Q: The target is a YlxR domain-containing protein: MPKKGQIIRVKRQPQRTCVGCKQVEGKRTLIRVVRRPDGIVEVDPTGRKAGRGAYVHQSLDCIEQAIASNALSRSLKANIGEEVISELRNLASSEDSEET

The starting antibody Fv, numbered sequentially along each chain: VH: EVQLQQSGPELVQPGASVKISCKTSGYTFTVYNMHWVKQSHGKSLEWIGGIYPGLDLTSYKQSFKDKATLTVDKSSSTAYMELNSLTSEDSAVYYCATGQGIYWGQGTLVTVSA VL: DILLTQSPAILSVSPGERVSFSCRASQSIDDDLHWFQQRINGSPRLLIEYADLLASGIPSRFSGSGSGTDFTLTINSVESEDIADYYCQQQRNSPRTFGSGTKLEIK

Computed backbone of the complex, before any changes:
Amino acid sequence: MPKKGQIIRVKRQPQRTCVGCKQVEGKRTLIRVVRRPDGIVEVDPTGRKAGRGAYVHQSLDCIEQAIASNALSRSLKANIGEEVISELRNLASSEDSEET
Amino acid sequence: EVQLQQSGPELVQPGASVKISCKTSGYTFTVYNMHWVKQSHGKSLEWIGGIYPGLDLTSYKQSFKDKATLTVDKSSSTAYMELNSLTSEDSAVYYCATGQGIYWGQGTLVTVSA
Amino acid sequence: DILLTQSPAILSVSPGERVSFSCRASQSIDDDLHWFQQRINGSPRLLIEYADLLASGIPSRFSGSGSGTDFTLTINSVESEDIADYYCQQQRNSPRTFGSGTKLEIK
Repeated sequence: MPKKGQIIRVKRQPQRTCVGCKQVEGKRTLIRVVRRPDGIVEVDPTGRKAGRGAYVHQSLDCIEQAIASNALSRSLKANIGEEVISELRNLASSEDSEET
Repeated sequence: EVQLQQSGPELVQPGASVKISCKTSGYTFTVYNMHWVKQSHGKSLEWIGGIYPGLDLTSYKQSFKDKATLTVDKSSSTAYMELNSLTSEDSAVYYCATGQGIYWGQGTLVTVSA
Repeated sequence: DILLTQSPAILSVSPGERVSFSCRASQSIDDDLHWFQQRINGSPRLLIEYADLLASGIPSRFSGSGSGTDFTLTINSVESEDIADYYCQQQRNSPRTFGSGTKLEIK
């Protein structure tokens, strides 16, 4: 049954807010960090892992702001281990090196 | 093994200042915020403030903004809290804590005597 | 500032009993409520994060529940090593605040 006034949906990538800068931006790469159903928190390079996700731009500035404000932990409702923070920093350093 | 080693007890006169250190090891100093907590004898815990070593960003409970100053020395992985203009109400055990509450120092007793 | 009210002030139970600690917030803090144990002469020890997440290395006899304003810490079979003061803490709003604590005594 067709719905009156239905707007045709265009399939788009979901817009995600960076927890570091609090902006929605399509030009910069977002890194997903996931809290898996078993409670483990990790970087999710595929974006497809099951669990609660949080997003931060692949940029050192956004990652440092997210650490300072504890934004990832609050968004995931879980402790963010040192390993995850180090991995995020490494990913941001690779992006910065490519720009140089 | 993560360790937060605080400086030893302080016995000071009213009006003086004290600087408590919190030397860290076993983790990367800049990945966590450092928080400071006061516990007066027989009383609950009170958050004083926090500092993010990566950007030297501080936040304070309003009642401590003119009492406490938080700093870090990244080269020695050490956090500091300075308490100024001490009164008997500042007598307490002071803790540093990081790792989102997983890692705590052993506490530093500050006694302000007449 | 968000007030956390813990009750009762003292719990006295026998080994093996189930015990529950109450923490009530003066306004909603979602699930940003954390539980700490402090043994005599010791530093605080994180037990539960975000209302119901057991911290690493904490025995499974500890559990947490609740959201909004009413939170509970439970020890399903108390052991003698559980003699301590227990504090709740909220991190939803600055300043972070702690409850007044509940002392657990073992008969």

A: All structures and binding outcomes here are computed predictions, not assay results.

Q: The first variant has lysine in place of heavy Thr30, aspartate in place of heavy Ile102 and isoleucine in place of light Leu53. Originally, the threonine hydrogen-bonds to target Arg89, Ile102 grazes target Asn79, and the leucine rests against target Ala78. Is this a gain-of-binding variant?

A: No, it loses predicted binding, so the start remains the baseline. The antibody docks differently: heavy Asp102 forms a salt bridge with target Arg48, light Ile53 meets target Arg12, Gln13 and Pro14, and heavy Lys30 has no stable partner. Repulsion between lysine and target Arg89 may disfavor the original placement.

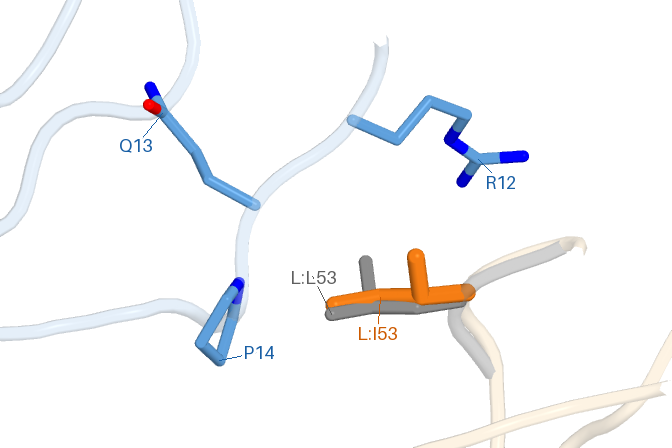
Isoleucine (orange) in place of light Leu53 (gray), near target Arg12, Gln13 and Pro14 (blue), with the old binder overlaid on the new pose. The close-ups each come from a single predicted structure, whose polar contacts are dashed; the text counts only contacts that most of the models share.

Q: Heavy Gln100 hydrogen-bonds to target Asn70, Ser73 and the Ile80 backbone, while light Tyr50 bonds to target Ser73 and lies against Lys77 and Ala78. Does putting arginine in place of Gln100 and tryptophan in place of Tyr50 raise, lower or preserve binding?

A: It sharply lowers predicted binding. No reliable placement emerges, perhaps because both larger side chains crowd the area around target Ser73.

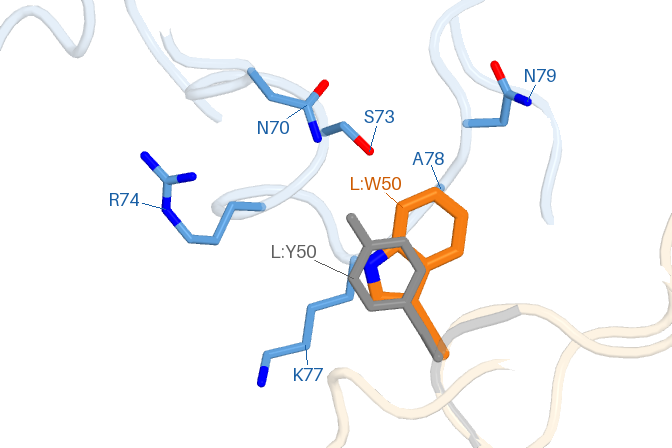
Tryptophan in place of light Tyr50, overlaid on the earlier pose beside target Ser73, Lys77 and Ala78.

Q: Heavy Asn33 hydrogen-bonds to the backbone of target Ala68, and the heavy Gly99 backbone bonds to target Asn79. Is tryptophan in place of Asn33, with leucine in place of Gly99, an upgrade?

A: No, a large predicted downgrade, without a dependable complex. These close polar contacts probably leave little room for bulk.

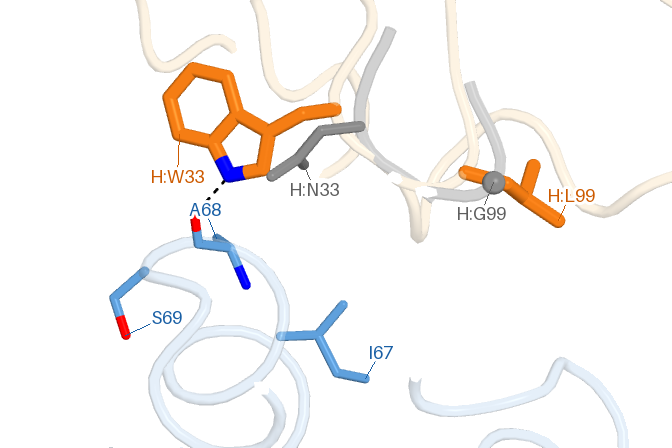
Tryptophan in place of heavy Asn33 and leucine in place of heavy Gly99, with target Ile67, Ala68 and Ser69.

Q: Take valine in place of heavy Tyr32 and arginine in place of heavy Asn33. The old residues bond to the target backbone at Glu82 and Ala68, respectively. Is the pair tolerated without loss of affinity?

A: No, much of the predicted affinity is lost, and the docking becomes uncertain. Valine's side chain cannot hydrogen-bond, and arginine may be too long to substitute for asparagine.

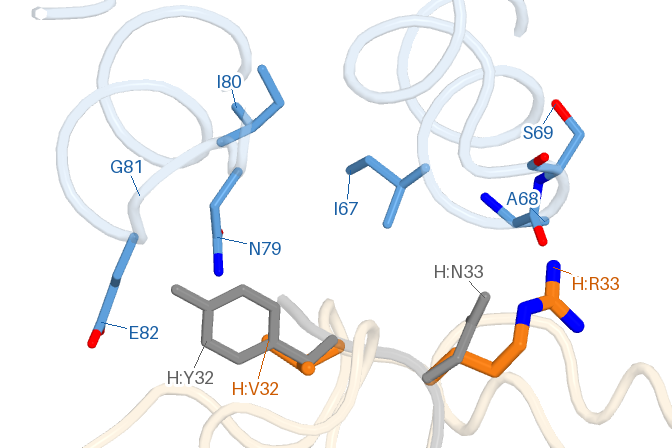
Valine in place of heavy Tyr32 and arginine in place of heavy Asn33, overlaid on the earlier pose near target Ala68 and Glu82.

Q: What about tryptophan in place of heavy Tyr32 and asparagine in place of heavy Gln100, changing the partners of target Glu82, Asn70 and Ser73? Does that gain binding?

A: Yes, it gains predicted binding and becomes the baseline. Heavy Trp32 bonds to the target Ile80 backbone and packs against Glu82, while heavy Asn33 adds a bond to the target Ile67 backbone. Heavy Asn100 only brushes the target. A better-seated CDR-H1 loop may outweigh the lost glutamine bonds, though neither mutation is tested alone.

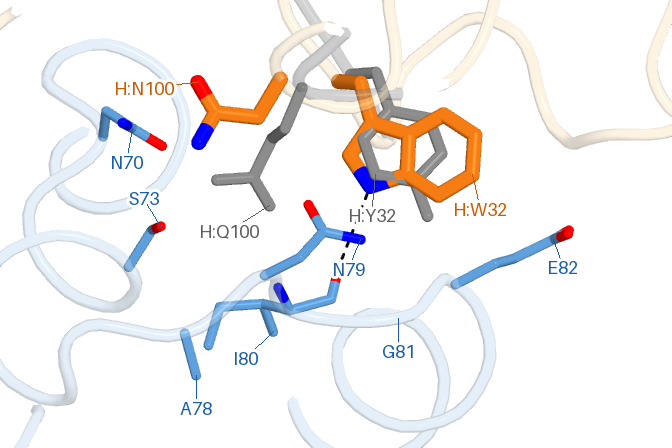
Tryptophan in place of heavy Tyr32 and asparagine in place of heavy Gln100, with target Asn70, Ser73, Ile80 and Glu82.

Q: Next come alanine in place of heavy Gly54, lysine in place of heavy Leu57 and aspartate in place of light framework Glu49. The originals only skim the target, at Glu64, Gln65/Ala68 and Asn79, respectively. Does binding rise, fall or hold?

A: Predicted binding rises, and all three join the baseline. Heavy Lys57 hydrogen-bonds to target Gln65 and light Asp49 to target Asn79, while heavy Ala54 makes little contact. The new bonds plausibly compensate for one that light Tyr50 loses to target Ser73.

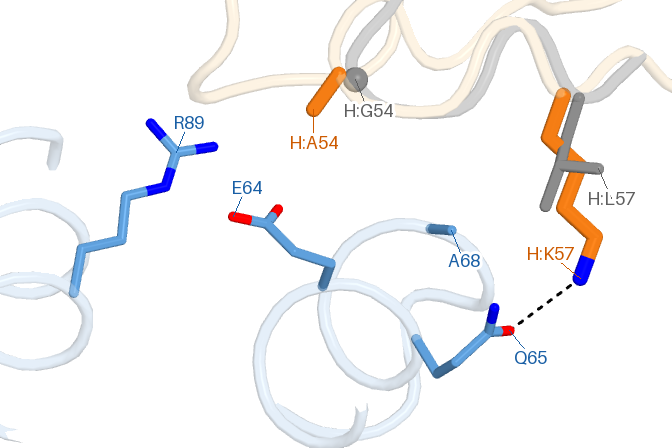
Alanine in place of heavy Gly54 and lysine in place of heavy Leu57, with target Glu64, Gln65, Ala68 and Arg89.

Q: Heavy Thr30 bonds to target Arg89, and light Asp31 has a salt bridge with target Lys77. Is aspartate in place of Thr30, with glycine in place of Asp31, an upgrade?

A: Yes, a predicted upgrade, and both carry forward. Heavy Asp30 keeps the backbone hydrogen bond and forms a salt bridge with target Arg89. Light Gly31 has no lasting contact, but light Tyr50 now packs against target Ser73. The new charge pair and packing may be worth more than the old bridge.

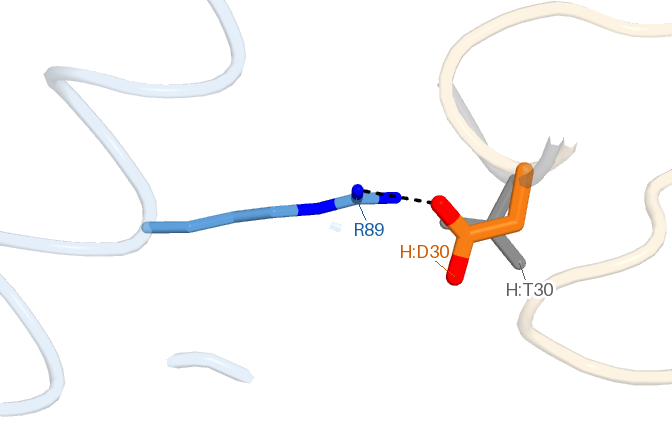
Aspartate in place of heavy Thr30, beside target Arg89.

Q: Heavy Asn33 now bonds to the target backbone at Ile67 and Ala68, and heavy Leu55 leans on target Glu64. Are histidine in place of Asn33 and asparagine in place of Leu55 tolerated?

A: No, predicted affinity drops steeply, with no convincing binding mode. Histidine could disturb the backbone bonds, or polar asparagine could fail to replace leucine's packing.

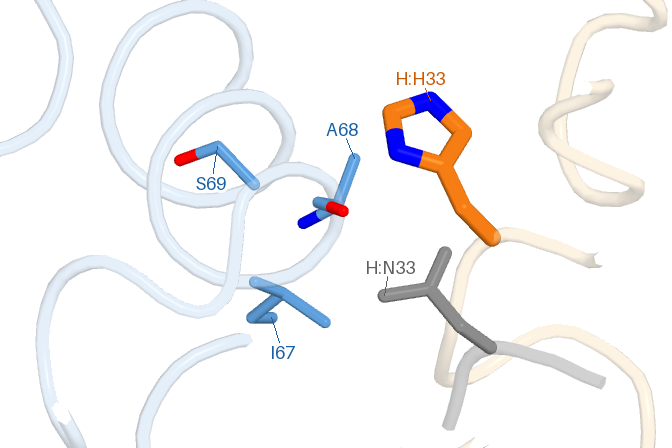
Histidine in place of heavy Asn33, near target Ile67, Ala68 and Ser69.

Q: Suppose histidine in place of heavy Asn33 comes instead with threonine in place of heavy Asp30, the salt-bridge partner of target Arg89. Is that a gain?

A: No, predicted binding is about neutral, and the baseline stays. Heavy His33 packs against target Ala68 and bonds to its backbone, while heavy Thr30 hydrogen-bonds to target Arg89. Histidine can evidently fit, which casts suspicion on the loss of heavy Leu55 in the previous variant. The salt bridge also seems dispensable in this pairing.

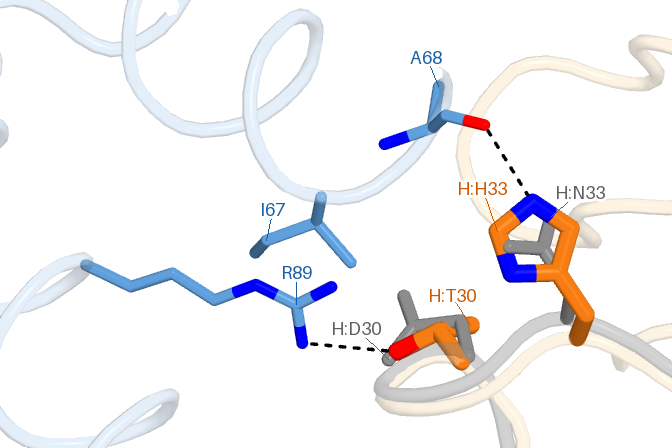
Histidine in place of heavy Asn33 and threonine in place of heavy Asp30, with target Ile67, Ala68 and Arg89.

Q: Heavy Tyr52, in CDR-H2, hydrogen-bonds to target Glu64 and Arg89 and covers Glu64, Ile67 and Ala68 on a helix. Light Asp49 bonds to target Asn79. Do asparagine in place of Tyr52 and proline in place of Asp49 raise, lower or preserve binding?

A: They greatly lower modelled binding. Heavy Asn52 retains only the target Glu64 bond and Ala68 packing. Light Pro49 has no steady partner, and heavy Asn100 stops packing against target Asn79. Heavy Ile102 and light Tyr50 gain some packing, apparently too little to replace the ring and lost bonds.

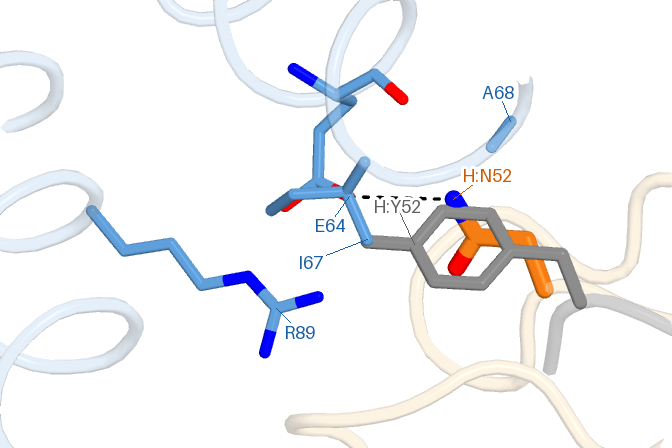
Asparagine in place of heavy Tyr52, with target Glu64, Ile67, Ala68 and Arg89.

Q: Consider tyrosine in place of heavy Trp32, lysine in place of heavy Asn33 and tyrosine in place of light Asp49. The current residues bond to target Ile80, Ile67/Ala68 and Asn79, respectively. Is this an upgrade?

A: No, a predicted downgrade. Heavy Tyr32 bonds to the target backbone at Ile80 and Glu82, and light Tyr50 regains its bond to target Ser73. But heavy Lys33 and light Tyr49 merely pack against target Ala68 and Ala78, and heavy Asn100 releases target Asn79. The lost hydrogen bonds probably outweigh the gains.

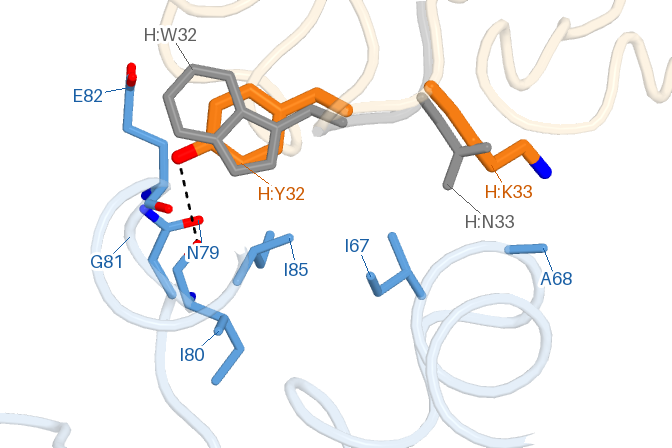
Tyrosine in place of heavy Trp32 and lysine in place of heavy Asn33, with target Ala68, Ile80, Glu82 and Ile85.

Q: Heavy Trp32 bonds to target Ile80, and heavy Tyr52 to target Glu64 and Arg89. Is phenylalanine in place of each tolerated without loss of affinity?

A: No, computed affinity falls heavily, leaving no trustworthy pose. Phenylalanine lacks the indole NH and the hydroxyl, suggesting that a ring alone is insufficient at one or both positions.

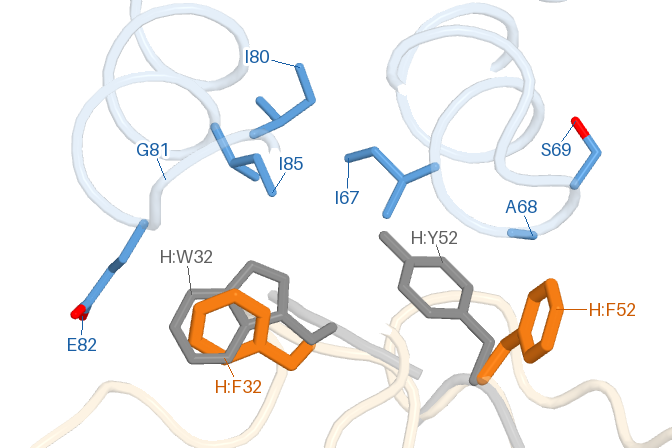
Phenylalanine in place of heavy Trp32 and Tyr52, overlaid on the earlier pose near target Ile67, Ala68, Ile80 and Glu82.

Q: Heavy Tyr52 sits against the target's Glu64 helix, whereas heavy Ile102 hardly reaches target Asn79. Does methionine in place of Tyr52, with asparagine in place of Ile102, gain binding?

A: No, it loses much of its predicted binding and has no clear placement. The tyrosine is the likelier cause, since methionine supplies neither its flat ring nor its hydroxyl.

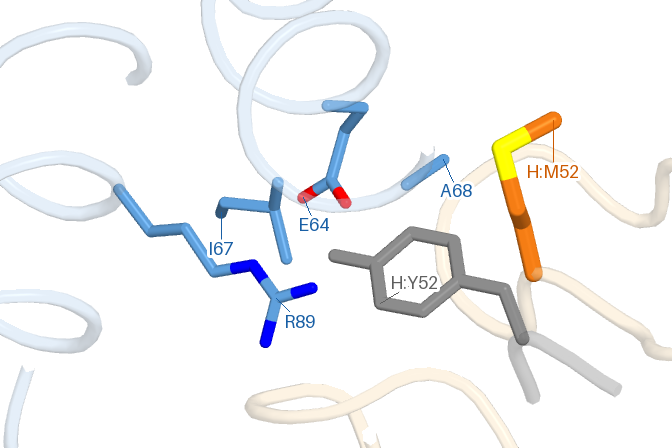
Methionine in place of heavy Tyr52, with target Glu64, Ile67, Ala68 and Arg89.

Q: Now take phenylalanine in place of heavy Tyr52, proline in place of light Tyr50 and histidine in place of light Arg92. Tyr52 links target Glu64 and Arg89, Tyr50 lies along target Ser73, Lys77 and Ala78, and Arg92 is near the similarly charged target Arg74. Does binding rise, fall or hold?

A: Predicted binding falls sharply, and the complex is uncertain. Any relief of repulsion is probably overwhelmed by losing one tyrosine's hydroxyl and the other's aromatic ring.

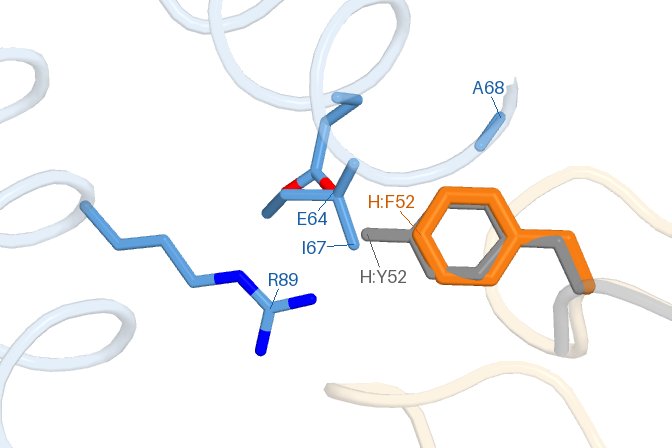
Phenylalanine in place of heavy Tyr52, overlaid on the earlier pose with target Glu64, Ile67, Ala68 and Arg89.

Q: Heavy Asn33 and Tyr52 grip the target helix around Ala68, while heavy Lys57 now only grazes target Gln65 and Ala68. Are leucine in place of Asn33, aspartate in place of Tyr52 and arginine in place of Lys57 an upgrade?

A: No, a severe predicted downgrade, with no reliable docking. Leucine cannot reproduce asparagine's bonds, and aspartate may repel target Glu64.

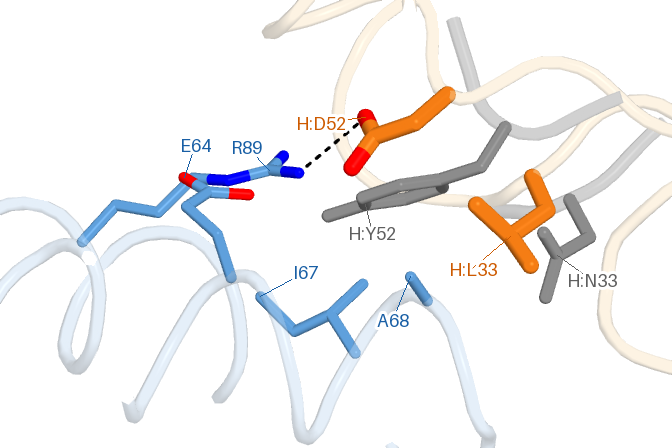
Leucine in place of heavy Asn33 and aspartate in place of heavy Tyr52, with target Glu64, Ile67, Ala68 and Arg89.

Q: In the baseline, heavy Asn33 bonds to the target backbone, heavy Asn100 bonds to target Asn79, and light Tyr50 covers target Lys77 and Ala78. Are aspartate in place of Asn33, serine in place of Asn100 and glutamine in place of Tyr50 tolerated?

A: No, expected affinity is far lower, and no pose is dependable. Aspartate cannot donate side-chain hydrogen bonds, serine may be too short, and glutamine lacks an aromatic face. Their individual effects cannot be separated.

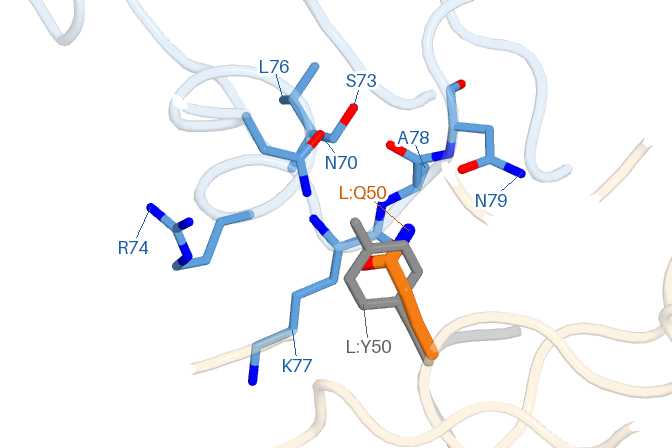
Glutamine in place of light Tyr50, overlaid on the earlier pose near target Ser73, Lys77 and Ala78.

Q: Which design is best overall?

A: The seventh variant, predicted to bind far better than the start. It carries heavy Asp30, Trp32, Ala54, Lys57 and Asn100, with light Gly31 and Asp49: VH: EVQLQQSGPELVQPGASVKISCKTSGYTFDVWNMHWVKQSHGKSLEWIGGIYPALDKTSYKQSFKDKATLTVDKSSSTAYMELNSLTSEDSAVYYCATGNGIYWGQGTLVTVSA VL: DILLTQSPAILSVSPGERVSFSCRASQSIDGDLHWFQQRINGSPRLLIDYADLLASGIPSRFSGSGSGTDFTLTINSVESEDIADYYCQQQRNSPRTFGSGTKLEIK

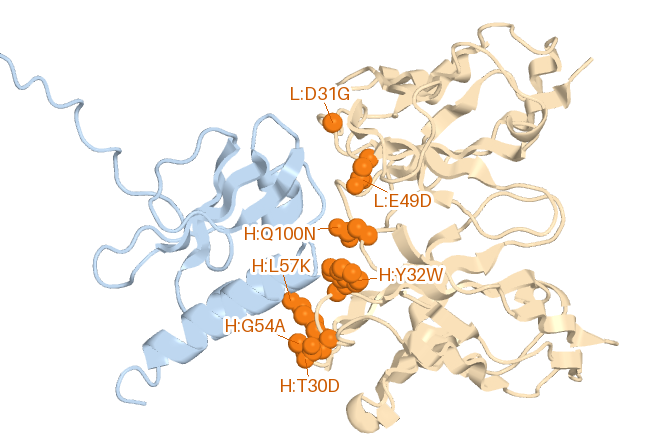
The final complex, with the target pale blue, the binder pale orange and side chains that differ from the start as orange spheres.

Q: What does this target want from a binder?

A: The predictions favor aromatic packing combined with hydrogen bonds. Heavy Tyr52 appears central, covering a target helix while bonding to target Glu64 and Arg89. Every variant replacing it fares far worse, though always alongside other mutations. Heavy Trp32 and Asn33 engage the target backbone, and position 33 seems to suit a modestly sized hydrogen-bond donor, asparagine or possibly histidine.

Around them, the predictions favor aspartate or threonine at heavy position 30 for target Arg89, heavy Thr28 and Val31 against target Glu82, and heavy Leu55 against target Glu64. Short polar side chains, heavy Asn100 and light Asp49, suit target Asn79. Light Tyr50 packs against the same target loop, and light Asp32 pairs with target Arg74.

They disfavor combinations that put lysine beside target Arg89, add large side chains at heavy positions 33, 99 or 100, replace light Tyr50, or strip the hydrogen-bonding groups from heavy positions 32 and 52.